Minibinder mutants against an actinomycete 4-hydroxybenzoyl-CoA thioesterase

The target was 4-hydroxybenzoyl-CoA thioesterase from Actinomycetes.

Target sequence: MDSRRRAHDVPRPNREGFGVFYPITPRWNDNDQYGHINNVIYYEYFDTAVNGWLTDQCGRVTDLDALGVVAETGCRYLNSASFPEPLEVGMAVLRLGRSSVTYQLAVFPRGGHQPHVVGHFVHVYVDPHSRRPTEVPARVAAAVGTLLATDLSVHELASR

Starting binder sequence: MKRNPLLKFEDVKALFPDKSDDELDDLTSEALLAMRERGDFMFDTKEEELAAIKRFYEEYLAGR

This is the structural model for those sequences.
């Protein structure tokens, strides 16, 4: 019932699907020579937001017993953005597994409701020496657990 | 750079219905890391990615 209400109101994903927003201030050099933020720069925004938020919640991520590595990422570019537009990254967690965390991410205008870019990160936690998957650190699991999506349909892009 | 589709965990569970969520999560983690290390981490469709994960799992079991 609740997901049907949201599906009628606005295109998805939108601001309502995300629990945390991490501020991003674009830099002069983020624009390419055509005046738009270079597509590869949005990956840096996602990486900054995820790791910045984790640092805020858990302390330095480099002090954890396991390393969170990006094992998969993908994104869809919906609308261009440009320096100096203030931006923010919306974050939700689609799944917390034993060794992995799947983040849904989106770049919004600051306070905006419709994203410029939607993407995802799959973080796999590995033992720093063996590089094999290991359990998500307890502090990380607790933090990302607060962002677990309760209705995954709000994060599905409509086929176009 | 090619864009990976978002792979749902339910799709992996459908391939291996007898495995626990933890086993499947670790398997998927191993598969993604191995494919990334070999440079095979870019897929056009989720069906291609699932096939690669299934193949990795079958090889992993056969190598044990």
């Amino acid at each position: 019932m609740d997901s049907r209400r949201r599906a009628h109101d606005v295109p998805r994903p939108n601001r309502e699907g995300f629990g945390v927003f991490y501020p991003i201030t674009p830099r002069w050099n983020d624009n390419d020579q055509y005046g738009h933020i270079n597509n590869v720069i949005y990956y840096e925004y996602f990486d900054t937001a995820v790791n910045g938020w984790l640092t805020d919640q858990c302390g330095r991520v480099t002090d954890l017993d396991a390393l969170g590595v990006v094992a998969e990422t993908g994104c869809r570019y919906l609308n261009s953005a440009s320096f100096p537009e203030p931006l923010e990254v919306g974050m939700a967690v689609l799944r917390l597994g034993r060794s992995s965390v799947t983040y849904q991410l989106a770049v919004f205008p600051r306070g905006g409701h419709q994203p410029h870019v939607v993407g995802h990160f799959v973080h796999v936690y590995v033992d720093p020496h063996s590089r094999r998957p290991t359990e998500v650190p307890a502090r990380v699991a607790a933090a990302v657990g607060t962002l677990l999506a309760t209705d995954l349909s709000v994060h599905e892009l409509a086929s176009r | 750079m090619k864009r990976n589709p978002l792979l749902k965990f339910e799709d992996v569970k459908a391939l291996f219905p007898d495995k626990s969520d933890d086993e499947l999560d670790d398997l998927t983690s191993e598969a993604l890391l191995a494919m990334r290390e070999r440079g095979d981490f870019m897929f056009d469709t989720k069906e291609e990615e699932l096939a690669a994960i299934k193949r990795f799992y079958e090889e992993y079991l056969a190598g044990r």

All structures and effects described here were computed, and none was measured by experiment.

The first mutant was N4Y/K8T/D26E. Binder Asn4 hydrogen-bonded to the backbone of target Thr73, Lys8 formed a salt bridge with target Glu156, and Asp26 paired with target Arg98 and hydrogen-bonded to Ser99. The mutant was predicted to bind far worse than the starting design. It could not be placed reliably on the target, and the loss could not be assigned to any one mutation.

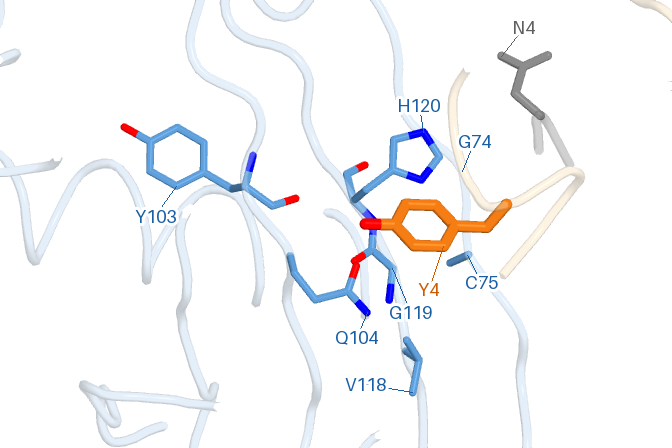
N4Y near target Gly74, Cys75 and His120, with the mutant overlaid on the earlier pose (old side chain gray, new one orange, target residues blue). These views use one predicted model apiece and draw its polar contacts as dashes; the discussion ignores those that don't recur across predictions.

D25S/L33R/R36M changed the binder's second helix. Asp25 formed a salt bridge with target Arg95 and hydrogen-bonded to the backbone of target Arg98, Ser99 and Ser100 and to both serine side chains. Leu33 lay against target Val124 and Pro133, and Arg36 bonded to the backbone of target Val70. The prediction placed this mutant far below the starting design. Its binding mode was uncertain. Removing the carboxylate and putting a charge on a hydrophobic patch were both plausible causes.

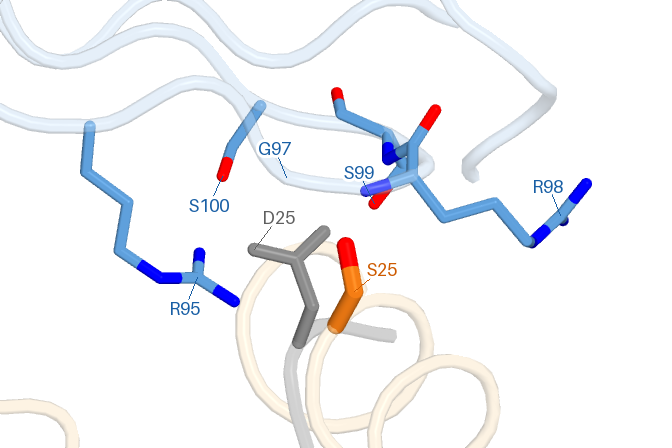
D25S beside target Arg95 and Gly97 to Ser100, overlaid on the earlier pose.

S29N replaced a binder serine that hydrogen-bonded to target Ser99 and rested against Val124 and Pro133. This was a predicted loss for binding. No dependable pose emerged. Asparagine can also form hydrogen bonds, but it was probably too large for the space.

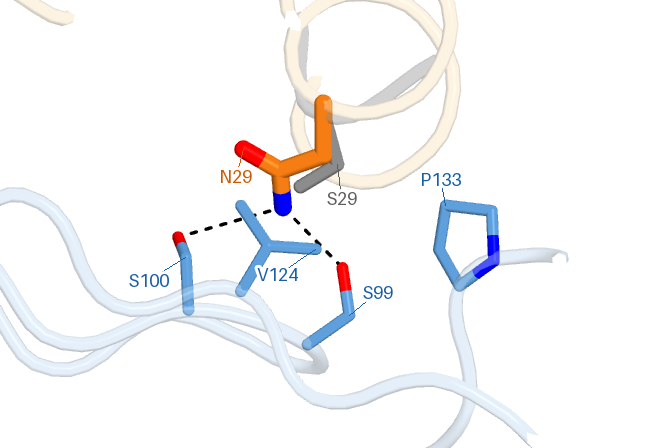
S29N with target Ser99, Ser100, Val124 and Pro133.

D25Q changed only the binder aspartate that engaged target Arg95 and the Gly97 to Ser100 segment. The mutant was expected to fall far short of the starting design in binding. Its position on the target was unresolved. Glutamine is longer and neutral, so it presumably could neither pair with the arginine in the same way nor accept the same hydrogen bonds.

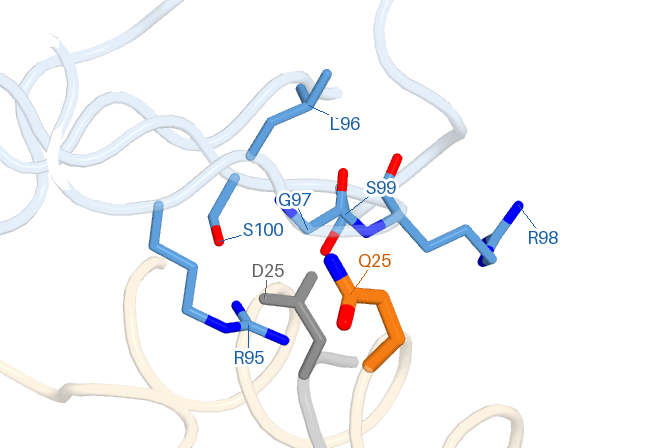
D25Q with target Arg95 to Ser100, overlaid on the earlier pose.

In R3A/P5A/L32K, binder Arg3 had lain against target Cys75 and the like-charged Arg76, Pro5 had grazed target Glu72 and His120, and Leu32 had contacted target Ala71. Predicted binding was about the same, and the starting design was kept. Lys32 formed a salt bridge with target Glu72, while Ala3 made no lasting contact and binder Leu6 left target Leu94. Gains and losses may have cancelled.

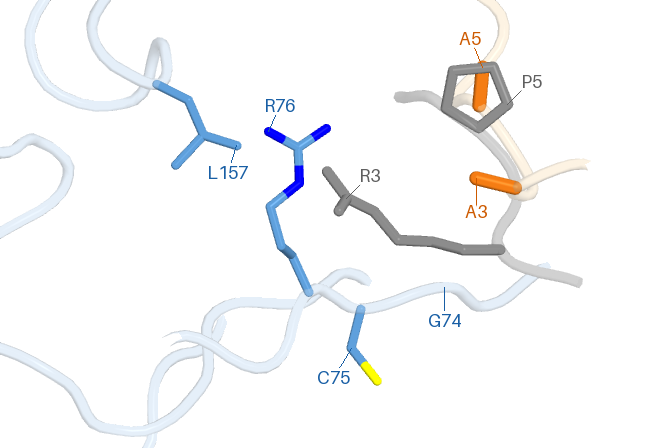
R3A and P5A with target Gly74, Cys75, Arg76 and Leu157.

F9Y added a hydroxyl to the ring in the binder's first helix that lay against target Arg95. The prediction put it below the starting design. The complex was too uncertain to show new contacts. The hydroxyl may have lacked room or a hydrogen-bonding partner.

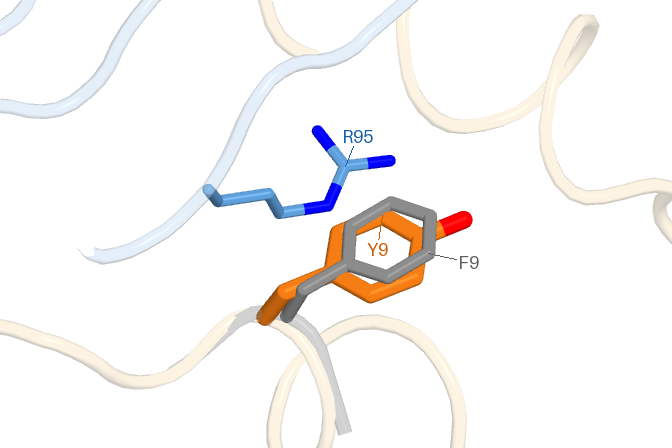
F9Y beside target Arg95.

D22G removed a side chain in the binder's second helix that rested on target Arg98. It came out as a loss for predicted binding. Gly22 made no consistent contact, and binder Asp25 now touched target Arg98 but lost its bond to the Ser100 backbone. Removing an acid near the arginine, or loosening the helix with glycine, may have disturbed this site.

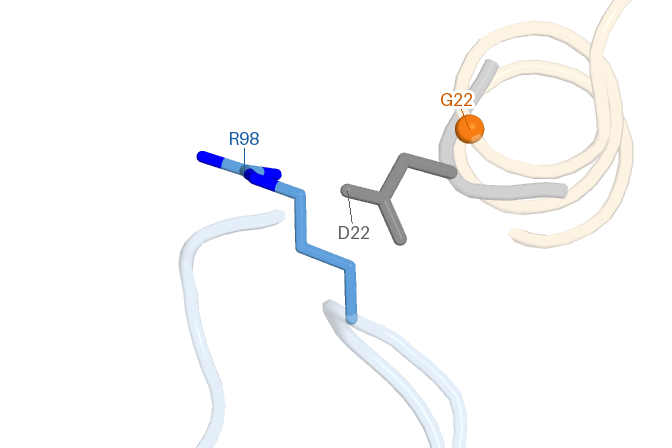
D22G beside target Arg98.

D25I put a branched hydrophobic residue in place of the binder aspartate bonded to target Arg95 and Arg98 to Ser100. Binding was expected to fall far short of the starting design. No reliable pose was found. Isoleucine's side chain offers neither charge nor hydrogen bonds, and together with D25Q this suggested that the site needed a short carboxylate.

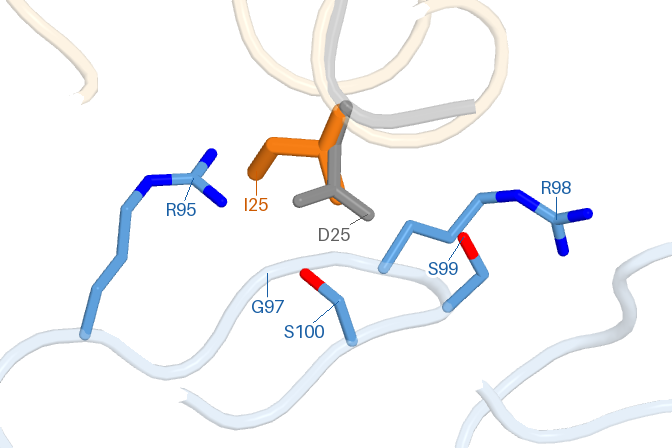
D25I with target Arg95 and Gly97 to Ser100, overlaid on the earlier pose.

N4S/S29Y/L33V altered binder Asn4, bonded to the target Thr73 backbone, along with Ser29 and Leu33, which shared target Val124 and Pro133. The mutant was predicted to bind far worse. It had no well-defined placement. Tyrosine probably crowded position 29, and valine may have been too short at 33, but their effects were not separated.

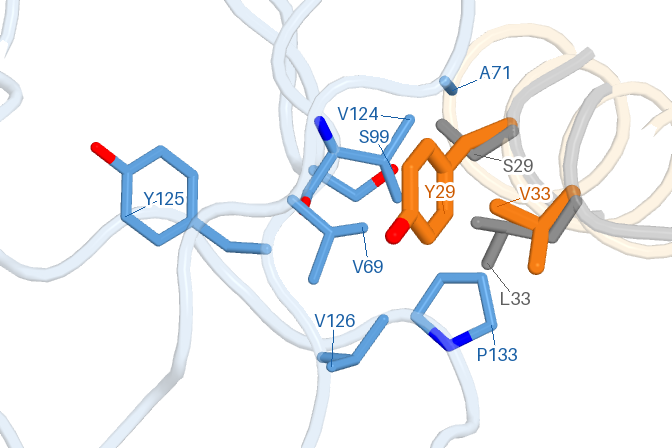
S29Y and L33V near target Ser99, Val124, Val126 and Pro133, overlaid on the earlier pose.

E49K reversed the charge of a glutamate in the binder's third helix that sat close to target Glu72. The prediction placed it above the starting design, and it was carried forward as the best design so far. Lys49 formed a salt bridge with target Glu72, so the likely reason was that repulsion became attraction. Binder Leu6 also shifted from target Leu94 to Thr102, Arg36 settled against target Ala71, and Arg3 lost its packing on target Cys75 and Arg76.

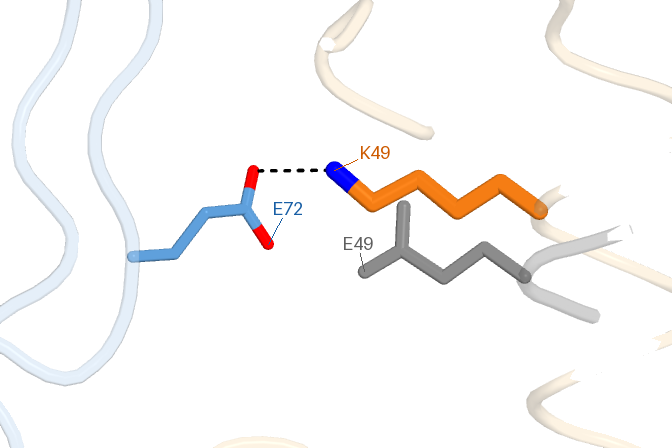
E49K beside target Glu72.

N4Y/L6R/K8T changed the binder's N-terminal loop, where Asn4 bonded to the target Thr73 backbone, Leu6 lay on target Thr102 and His120, and Lys8 paired with target Glu156. This was a large predicted loss for binding. Tyr4 made new hydrogen bonds to target Gly74 and His120, Arg6 lay on target Leu94 and His120, and Thr8 had no stable partner. The new bonds apparently did not make up for the lost contacts or the charge replacing leucine.

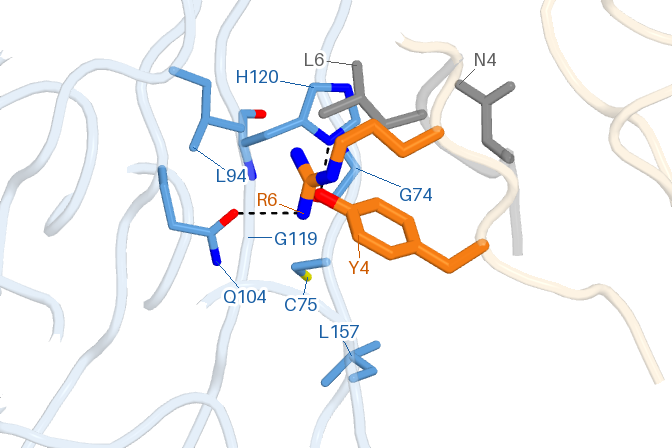
N4Y and L6R near target Gly74, Cys75, Leu94 and His120, with the old binder overlaid on the new pose.

N4Q lengthened the binder amide that bonded to the backbone of target Thr73. The mutant was expected to roughly equal the best design so far, and it was not kept. Gln4 gave up the hydrogen bond and lay along target Glu72, Thr73 and Gly74, which suggested that packing could substitute for that bond.

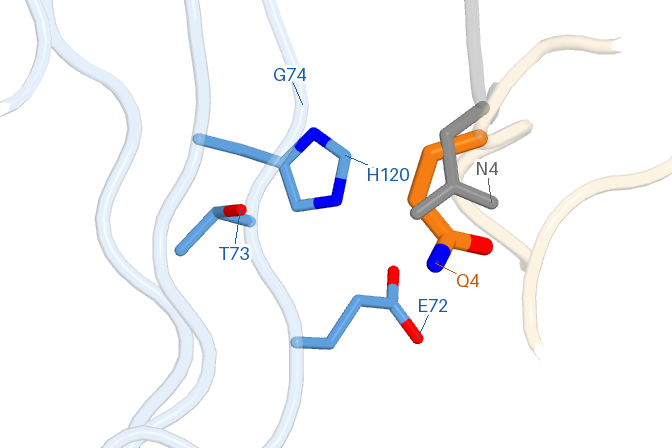
N4Q with target Glu72, Thr73, Gly74 and His120.

D21E lengthened an acid in the binder's second helix that only brushed target Arg95. Predicted binding was about the same, and the mutation was not adopted. Glu21 stayed just as marginal, probably because it kept the same charge at the edge of the interface.

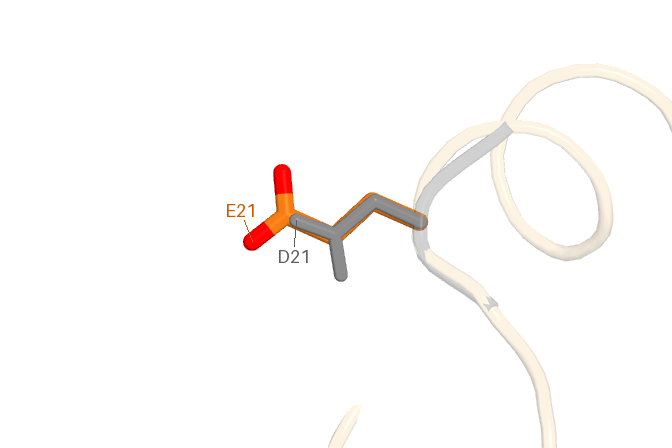
D21E, with no target residue close enough to be drawn.

N4Y/K8T/K49F replaced the binder residues that bonded to target Thr73, Glu156 and Glu72, respectively. The prediction put it far below the best design so far. Tyr4 touched target Gly74, Phe49 lay against target Glu72, Thr8 made no persistent contact, and binder Leu6 lost target Thr102. Losing both salt bridges was a likely cause. Every mutant containing N4Y/K8T had fared far worse, although neither mutation was tested alone.

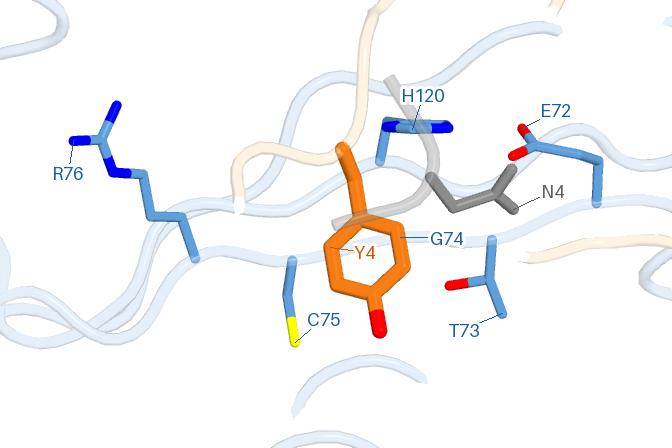
N4Y with target Glu72 to Arg76 and His120.

D11E/T28I/Y60N changed one residue in each binder helix. Asp11 and Thr28 had no regular contact with the target, and Tyr60 only skimmed target Arg132. This was a large predicted gain for binding, and the mutant became the best design so far. None of the new side chains held a contact with the target. Instead, binder Pro5 packed against target Ser159, and Leu6 packed on target Ala158 and made backbone hydrogen bonds with Ala158 and Ser159. The mutations may have adjusted the binder's fold, but the contacts did not show how, or which one mattered.

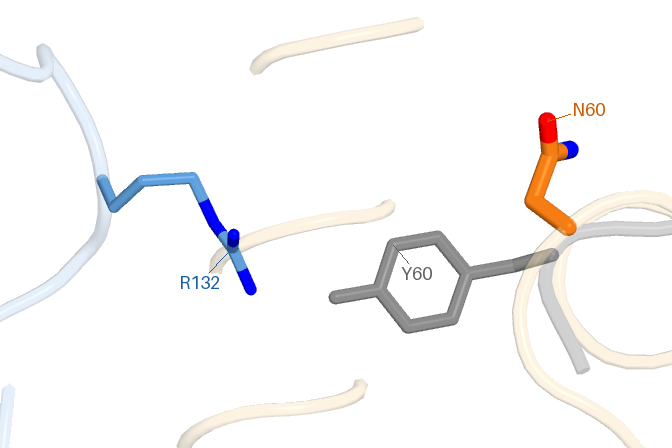
Y60N near target Arg132.

L6F enlarged the binder leucine that lay on target Thr102, His120 and Ala158 and bonded through its backbone to Ala158 and Ser159. The mutant was expected to fall short of the best design so far. Phe6 kept target Thr102 and His120 and reached Leu94, but the Ala158 and Ser159 contacts disappeared, as did the bond from binder Asn4 to target Thr73. The ring probably displaced the loop.

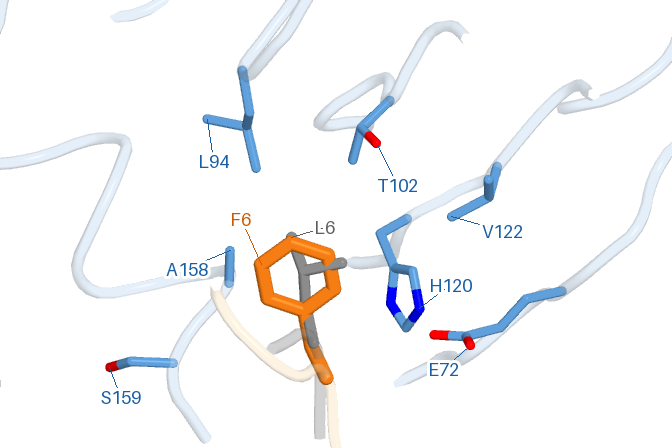
L6F among target Leu94, Thr102, His120, Ala158 and Ser159.

L6V/F9K/S29T changed binder Leu6 at target Thr102, His120 and Ala158, Phe9 at target Arg95, and Ser29 at target Ser99, Val124 and Pro133. It was predicted to bind far worse. The model could not settle on a pose. Valine may have underfilled its site, lysine may have repelled the arginine, and threonine may have crowded position 29, but the individual effects were unknown.

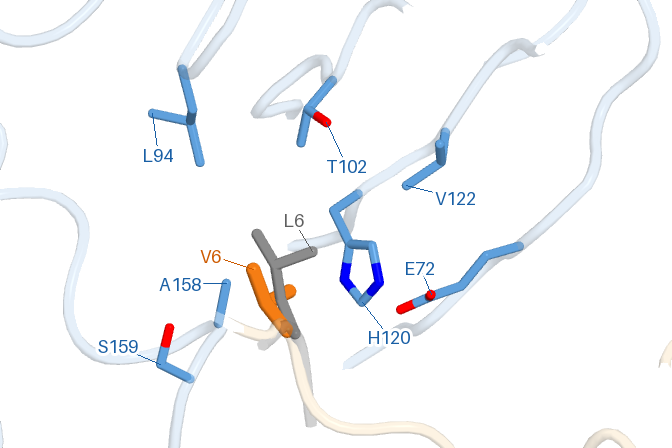
L6V near target Thr102, His120 and Ala158, overlaid on the earlier pose.

The best design overall was D11E/T28I/E49K/Y60N. It was predicted to bind far better than the starting design, and its interface was modelled with confidence.

Final binder sequence: MKRNPLLKFEEVKALFPDKSDDELDDLISEALLAMRERGDFMFDTKEEKLAAIKRFYEENLAGR

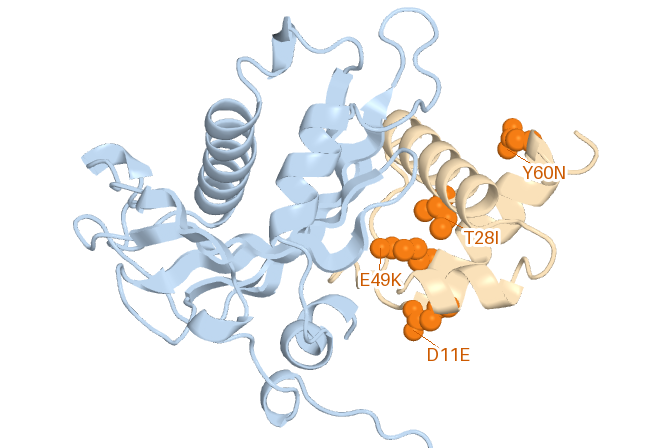
The final complex, with the target pale blue, the binder pale orange and the side chains that differ from the start as orange spheres.

The predictions favored an acidic face on the binder's second helix, centered on Asp25 at target Arg95 and Gly97 to Ser100. Asp22 and Asp26 supported it at target Arg98, as did Glu30 at target Arg132, though Glu30 was never varied. They also favored a small serine at binder position 29, phenylalanine at 9 against target Arg95, and lysine at 49 opposite target Glu72. In the binder's loop, Leu6 suited target Thr102 and His120, with its backbone bonded to target Ala158 and Ser159. Binder Leu33 on target Val124 and Pro133, and Lys8 at target Glu156, appeared worth keeping, although both were changed only in combinations.

The changes to avoid, by these predictions, were neutral residues at binder position 25, larger ones at 29, glycine at 22, tyrosine at 9, phenylalanine at 6, an acid facing target Glu72, and the N4Y/K8T pair. Binder positions 3, 5, 21 and 32 seemed more tolerant. Glu11, Ile28 and Asn60 were favored as a set, despite having no steady contact with the target.